# Tuning a nanobody against a MORN repeat protein

The target, a MORN repeat-containing protein from Acetobacteraceae: MNGRQWIAALAALLLMAAGEPPEAERMVPGGRAGWVTDPKNGCWLWAGGIEPGASDVIADWNGACPEGPAEGPGRAIVTWQSRGETRRMDYQGDIVHGKNEGRGKLTITEGSRVVSEEEGVFRDDRLVEGRLALPRLGLEFEGRLRGGHPQGPGRLSVQGRVFQGDWVNGCLQQGNNWVAFTRPVESCAGQDT

The starting nanobody (both chains are numbered sequentially): QVQLVESGGGLVQPGGSLRLSCAASGFTVSDYNMAWFRQAPGKEREGVSWLYGFDGYTTYVDSVKDRFTISRHNANNTVYLQMNMLKPEDTAIYYCAAVLIVVNPRATGSYDYWGQGTQVTVSS

Backbone model:
Amino acid sequence: MNGRQWIAALAALLLMAAGEPPEAERMVPGGRAGWVTDPKNGCWLWAGGIEPGASDVIADWNGACPEGPAEGPGRAIVTWQSRGETRRMDYQGDIVHGKNEGRGKLTITEGSRVVSEEEGVFRDDRLVEGRLALPRLGLEFEGRLRGGHPQGPGRLSVQGRVFQGDWVNGCLQQGNNWVAFTRPVESCAGQDT
Amino acid sequence: QVQLVESGGGLVQPGGSLRLSCAASGFTVSDYNMAWFRQAPGKEREGVSWLYGFDGYTTYVDSVKDRFTISRHNANNTVYLQMNMLKPEDTAIYYCAAVLIVVNPRATGSYDYWGQGTQVTVSS
């Protein structure tokens, strides 16, 4: 390999690194979370939870992205096609390194139907305090979450039934019973098995 | 109008196999926590196997572990119970059950929806 080819390859890698995310960190439908690039401006959004078989994944970010990842306040939209329907993640709020961070609102839709809503404080792309709703299931949680599980004071409402109290890692003790949300109940009631 | 319909029961020799089906309508099985219960003659209805909707986690009572496998097929909205190495003690009516939030997985009162049941008879 002559020196001119090596220099040109290195320069091309540096230019592509400035404009494109590393391939090992790119999102894979049905697999790892990762970068999805906005084709209008080259900004990167971190996206996960896109199902296997999804196609036409498109990111749209209207804020800043000085080093590639989206940064600061704005609106982040990721759309894709799945099972003949358009799916859409729509986040309004602050973003740090392409991930939802700080106060914001996340809405996921399928066609015209709202699948889920999250509003409150986000950290590392996850809601850590606020409101989570699944309208089709008549399910709403309000409170604190850690690692995706209710942790601390919280209220779960399911089709008119209410489970309120101090949650521990997705579990709420009510008398001699456990209520499990986000995890199997056996992980809550080990002493009762 | 939620409906669960079990099928696949029957008469089988000890050591044989059966696959039970629970076809669901009125809701999506992947949104719900699903369970199989059984009731032997003269006994109370007891839990057998569970499949949690949020991540597909499965669990079983000890007496059927490694012999029974619960699964779901989302395209046809159906939950299955594959029963292998069947014993006379497995003779029972088997019921499919569903609920969005599990309070006590072994208590029948924890479930909002039930099928009518399917008979499994293991003759010695």

All structures and effects on binding here were computed, not measured in a lab.

## Round 1: F54Y+Y57L+V102G+D112L

The binder's Phe54, Tyr57 and Val102 rested on the target's Thr182, Pro184 and Val185 respectively, and its Asp112 formed a salt bridge with Arg161. Checked in silico, these mutations looked like a major downgrade. No reliable complex emerged, perhaps because several contacts were disturbed at once. The starting design remained the current lead.

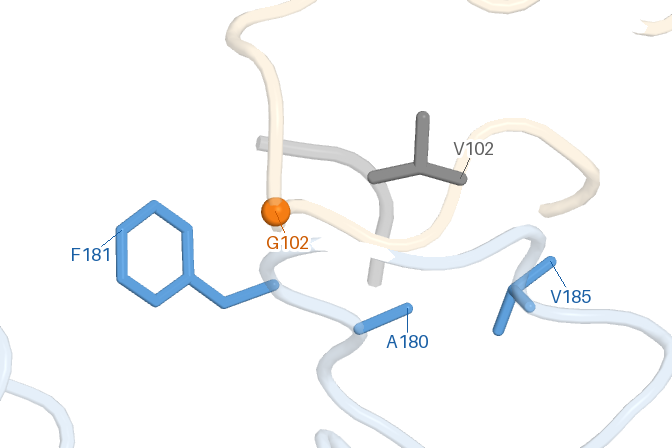
V102G overlaid on the earlier pose near Ala180, Phe181 and Val185, with the old side chain gray, the new one orange and target residues blue. These views use one predicted model apiece and draw its polar contacts as dashes; only those that persist from model to model count as bonds in the text.

## Round 2: T28N+Y57F+V99R+N104E

On the binder, Thr28 grazed the target's Arg136, Tyr57 lay against Pro184, Val99 had no steady partner and Asn104 brushed Asn177. The mutations compromised predicted affinity and were dropped. The binding mode became uncertain, leaving no way to single out a cause.

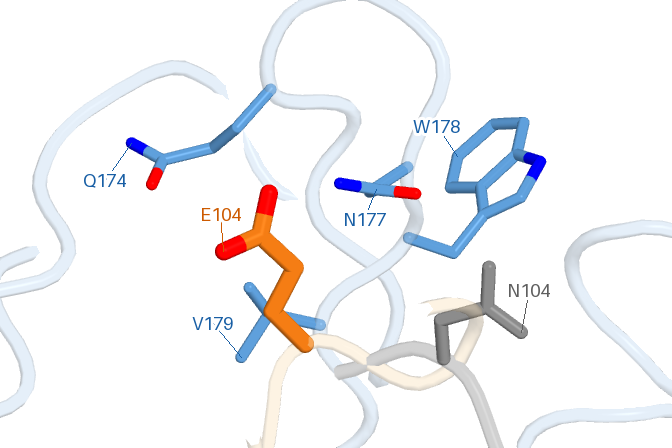
N104E overlaid on the earlier pose, beside Gln174, Asn177, Trp178 and Val179.

## Round 3: T28I+G53P+L100V+T108V

The binder's Leu100, in CDR3, touched the target's Leu137, Val158 and Gln159. Thr28 only skimmed Arg136, while Gly53 and Thr108 made no lasting contact. Introducing these mutations raised predicted binding, and the variant became the current lead.

Ile28 now packed against Arg136, and Val100 kept Leu137 and Val158 while releasing Gln159. Isoleucine may suit arginine's hydrocarbon stem, and Pro53 may stiffen CDR2 without touching the target, but the credit belongs to the set.

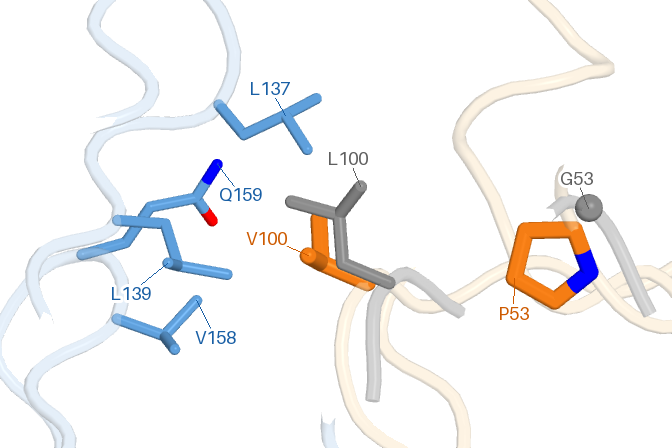
L100V and G53P, with the target's Leu137, Leu139, Val158 and Gln159.

## Round 4: I28V+D31E

In CDR1, Ile28 leaned on the target's Arg136, while Asp31 paired with that arginine's charge and touched Leu137. Carrying both mutations, the binder was expected to attach about as firmly, so the current lead stood. Val28 scarcely reached Arg136, but Glu31 preserved the salt bridge and the Leu137 contact, suggesting some latitude in side-chain length here.

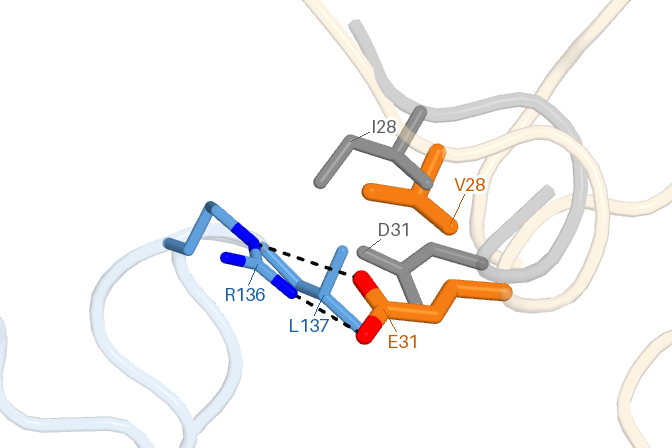
D31E and I28V beside the target's Arg136 and Leu137.

## Round 5: V100W

The binder's Val100 sat against the target's Leu137 and Val158. In silico, tryptophan looked like a severe downgrade and was discarded. The variant had no dependable placement on the target. This hydrophobic patch had accommodated leucine and valine, so the indole ring was probably too bulky.

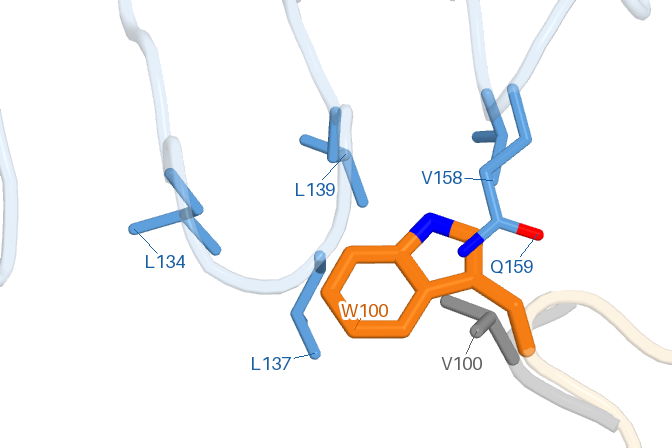
V100W overlaid on the earlier pose among Leu134, Leu137, Leu139, Val158 and Gln159.

## Round 6: D55G

Asp55, in CDR2, had no steady contact with the target. The D55G mutation boosted predicted affinity and joined the current lead. Gly55 made no contact either, but the binder's Ile101 gained one with the target's Phe181. The effect seems indirect: glycine may let the loop turn more comfortably, or losing the charge may help.

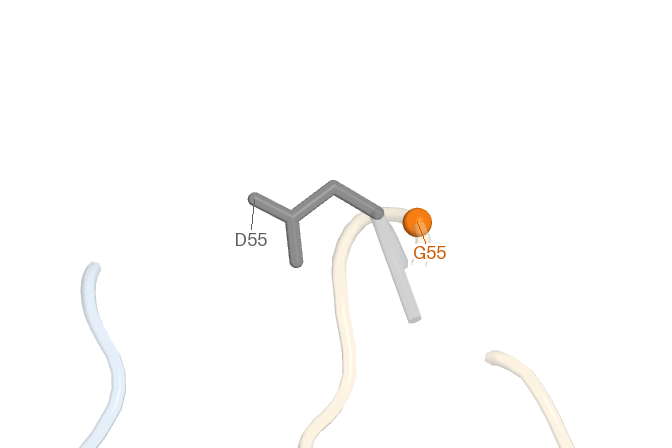
D55G, with no target residue close enough to be drawn.

## Round 7: I28T+G55D+V100L+Y111W

The binder's Ile28 touched the target's Arg136, and Val100 touched Leu137 and Val158. Gly55 and Tyr111 had no regular partners. Introducing these mutations, all but Y111W reversions, lowered predicted binding, and none was kept.

Leu100 held valine's contacts, but Thr28 let go of Arg136, and neither Asp55 nor Trp111 engaged the target. Elsewhere, the binder's Tyr32 lost Leu137, Ile101 lost Phe181 and Val103 lost Phe163. Undoing D55G plausibly contributed, since it had helped alone.

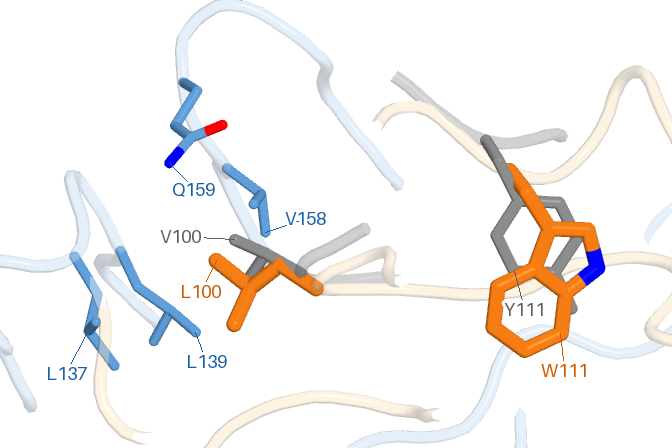
V100L and Y111W, with the target's Leu137, Leu139, Val158 and Gln159.

## Round 8: Y57Q+I101G

The binder's Tyr57 covered the target's Pro184, and Ile101 nestled among Leu156, Val158, Phe163 and Phe181. With both mutations, the binder was predicted to attach far less firmly, and the current lead stayed. No convincing complex formed. Glycine would leave that hydrophobic cluster unfilled, though losing the Tyr57 ring may also have mattered.

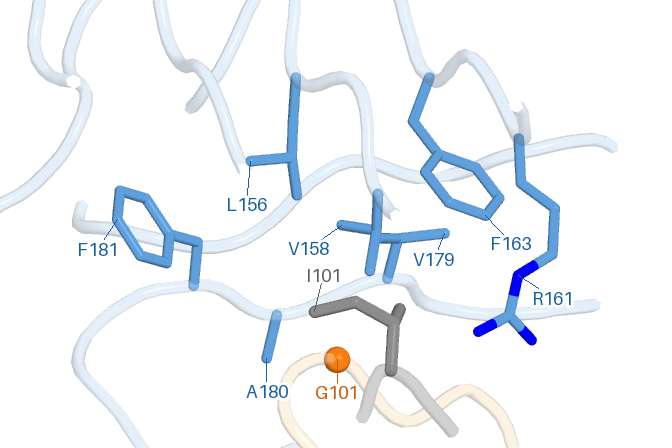
I101G amid the target's Leu156, Val158, Arg161, Phe163 and Phe181.

## Round 9: V99A+V103T

In CDR3, Val99 had no consistent target contact, while Val103 lay against the target's Phe163 and Asn177. Checked computationally, the pair looked like an upgrade, and both entered the current lead.

Thr103 kept Asn177, gave up Phe163 and formed a backbone-to-backbone hydrogen bond with Trp178. Ala99 remained out of contact, and the binder's Tyr52 lost the target's Val185. Threonine is valine-shaped but more polar, which may suit this strand edge, although Ala99 could also have helped the loop settle.

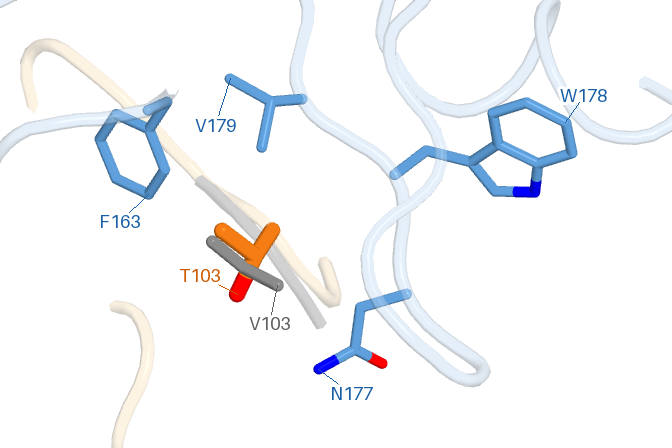
V103T beside the target's Phe163, Asn177, Trp178 and Val179.

## Round 10: Y52N

Tyr52, in CDR2, rested on the target's Pro184. The Y52N mutation sharply compromised predicted affinity and was rejected.

Asn52 still touched Pro184 and even hydrogen-bonded to Glu186. However, the binder's Phe54 lost Pro184, Ile101 lost Phe181, and Thr103 lost its backbone bond to Trp178. Tyrosine's bulk may brace both loops, a role that one new hydrogen bond could not replace.

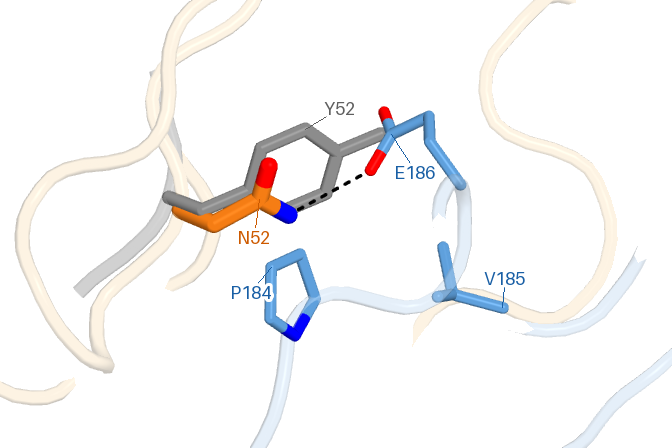
Y52N beside the target's Pro184, Val185 and Glu186.

## Round 11: V100P+N104Y

The binder's Val100 contacted the target's Leu137 and Val158, while Asn104 just grazed Asn177. Introducing these mutations greatly lowered predicted binding, so neither was kept. The variant's position on the target was unresolved. Proline might have distorted CDR3, or tyrosine might have crowded it.

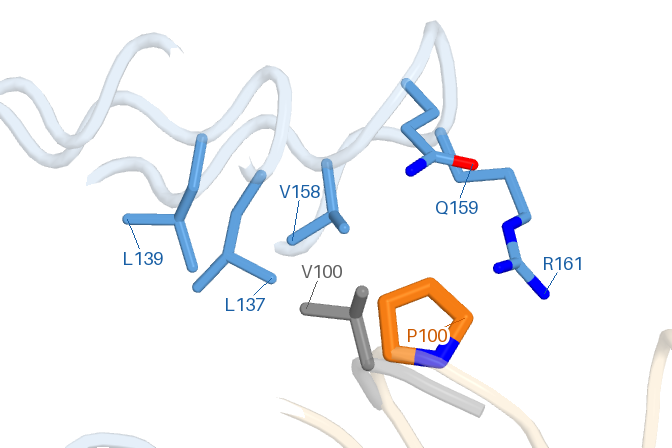
V100P with the target's Leu137, Leu139, Val158, Gln159 and Arg161.

## Round 12: Y52I

This round returned to the binder's Tyr52, which sat on the target's Pro184. Carrying isoleucine there, the binder was expected to attach much less firmly, and tyrosine stayed. No trustworthy binding mode appeared. With both polar and aliphatic replacements faring badly, tyrosine's size and flat shape probably mattered more than hydrophobicity alone.

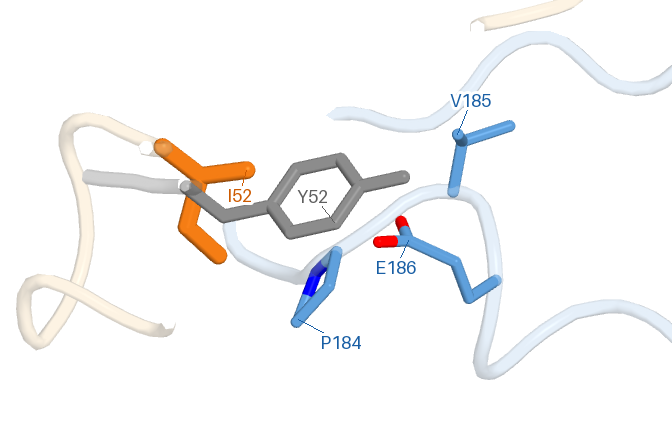
Y52I near the target's Pro184, Val185 and Glu186.

## Round 13: Y32K+F54L

The binder's Tyr32 touched the target's Leu137, and Phe54 lay along the loop from Phe181 to Pro184. In silico, the pair looked like a steep downgrade and was set aside. The complex could not be modelled with confidence. Lysine may have been unwelcome beside Leu137 and the positive Arg136, but leucine's share of the loss was unknown.

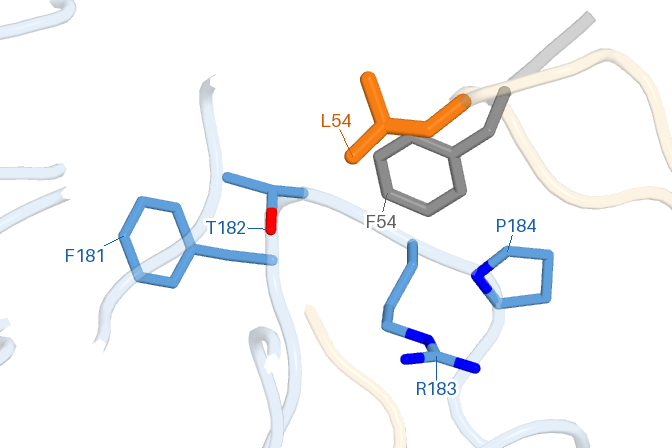
F54L overlaid on the earlier pose along Phe181, Thr182, Arg183 and Pro184.

## Round 14: Y32G+Y52F+T59I+P105K

On the binder, Tyr32 met the target's Leu137, Tyr52 met Pro184, Thr59 hydrogen-bonded to Glu186, and Pro105 pressed against Val185 and Glu186. These mutations badly compromised predicted affinity, and the current lead held. No clear binding arrangement remained. With so many contacts altered, the round could not show whether Tyr52 needed its hydroxyl.

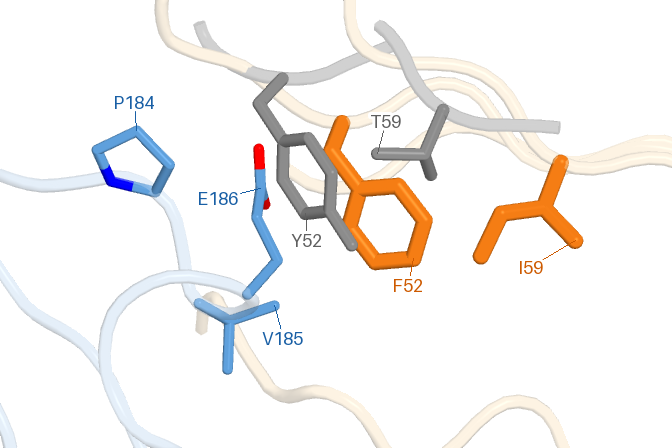
Y52F and T59I with the target's Pro184, Val185 and Glu186.

## Round 15: F54Y+T59A

The binder's Phe54 spanned the target's Phe181 to Pro184, while Thr59 both packed against and hydrogen-bonded to Glu186. Introducing the pair lowered predicted binding, and it was not kept.

Tyr54 retained the loop contacts and added a hydrogen bond to the Phe181 backbone, whereas Ala59 hardly reached Glu186. Losing threonine's hydroxyl was the likelier cost, though neither mutation was tested alone.

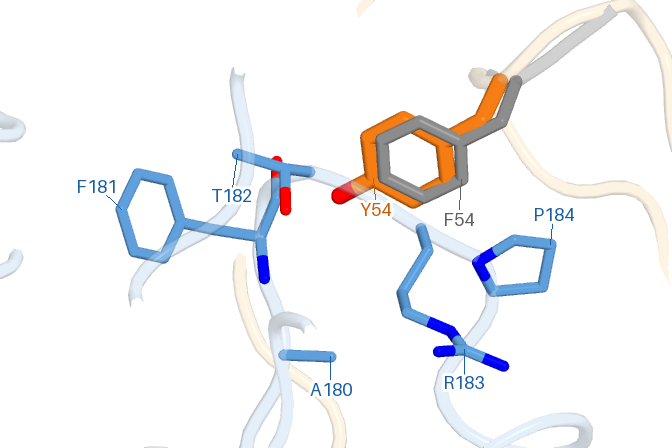
F54Y against the target's Ala180, Phe181, Thr182, Arg183 and Pro184.

## Round 16: F54Q

The binder's Phe54 again began against the target's Phe181, Thr182, Arg183 and Pro184. Carrying F54Q, the binder was predicted to attach with similar firmness, so phenylalanine stayed.

Gln54 traded packing on Phe181 for a hydrogen bond to its backbone and kept the other loop contacts. The binder's Tyr57 gained Glu186, while Ile101 lost Phe181. These changes apparently balanced, so a ring did not seem essential here.

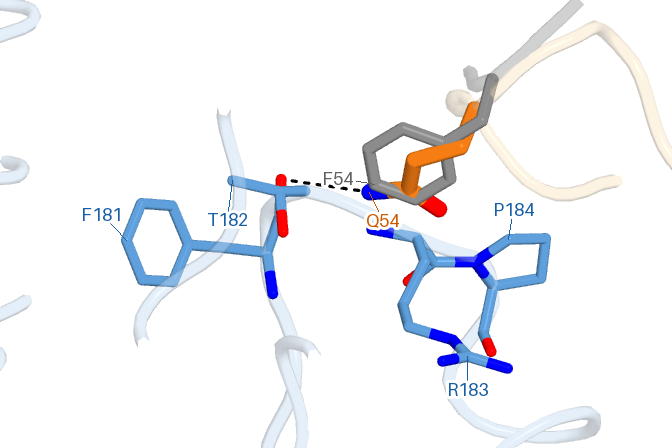
F54Q along the target's Phe181, Thr182, Arg183 and Pro184.

## The best design and what the target wants

The best design came from round 9 and carried T28I+G53P+D55G+V99A+L100V+V103T+T108V. Its interface was modelled confidently, and its predicted binding was far better than the starting nanobody's.

Final sequence: QVQLVESGGGLVQPGGSLRLSCAASGFIVSDYNMAWFRQAPGKEREGVSWLYPFGGYTTYVDSVKDRFTISRHNANNTVYLQMNMLKPEDTAIYYCAAAVIVTNPRAVGSYDYWGQGTQVTVSS

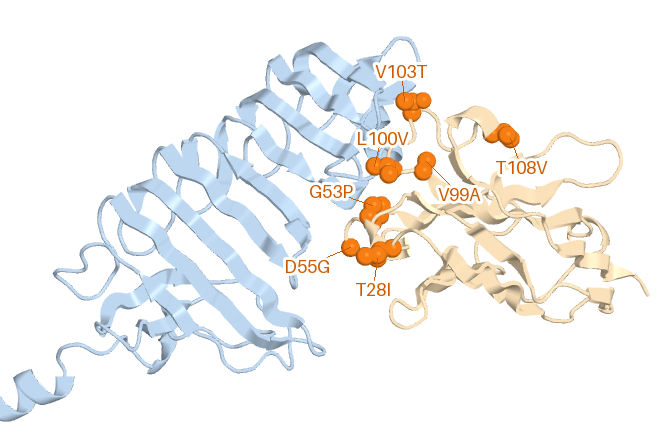
The final complex, with the target pale blue, the binder pale orange and side chains that differ from the start as orange spheres.

In CDR3, the predictions favored modest hydrophobic side chains: Val100 on the target's Leu137 and Val158, Ile101 among Val158, Phe163 and Phe181, and Pro105 on Val185 and Glu186. Thr103, which arrived with Ala99, lay against Asn177 with its backbone bonded to Trp178.

In CDR2, they favored Tyr52 on the target's Pro184 and glycine at 55, away from the target. Position 54 accepted phenylalanine or glutamine along the Phe181 loop. Tyr57 on Pro184 and Thr59's hydrogen bond to Glu186 looked worth keeping, as did CDR1's Ile28 on Arg136 and Tyr32 on Leu137, though none was changed alone. Position 31, also on Leu137, appeared to accept either acidic residue.

The clearest things to avoid, by these predictions, were tryptophan at 100 and asparagine or isoleucine at 52. Glycine at 101, proline at 100 and lysine or glycine at 32 were also suspect, but were only tried in combination.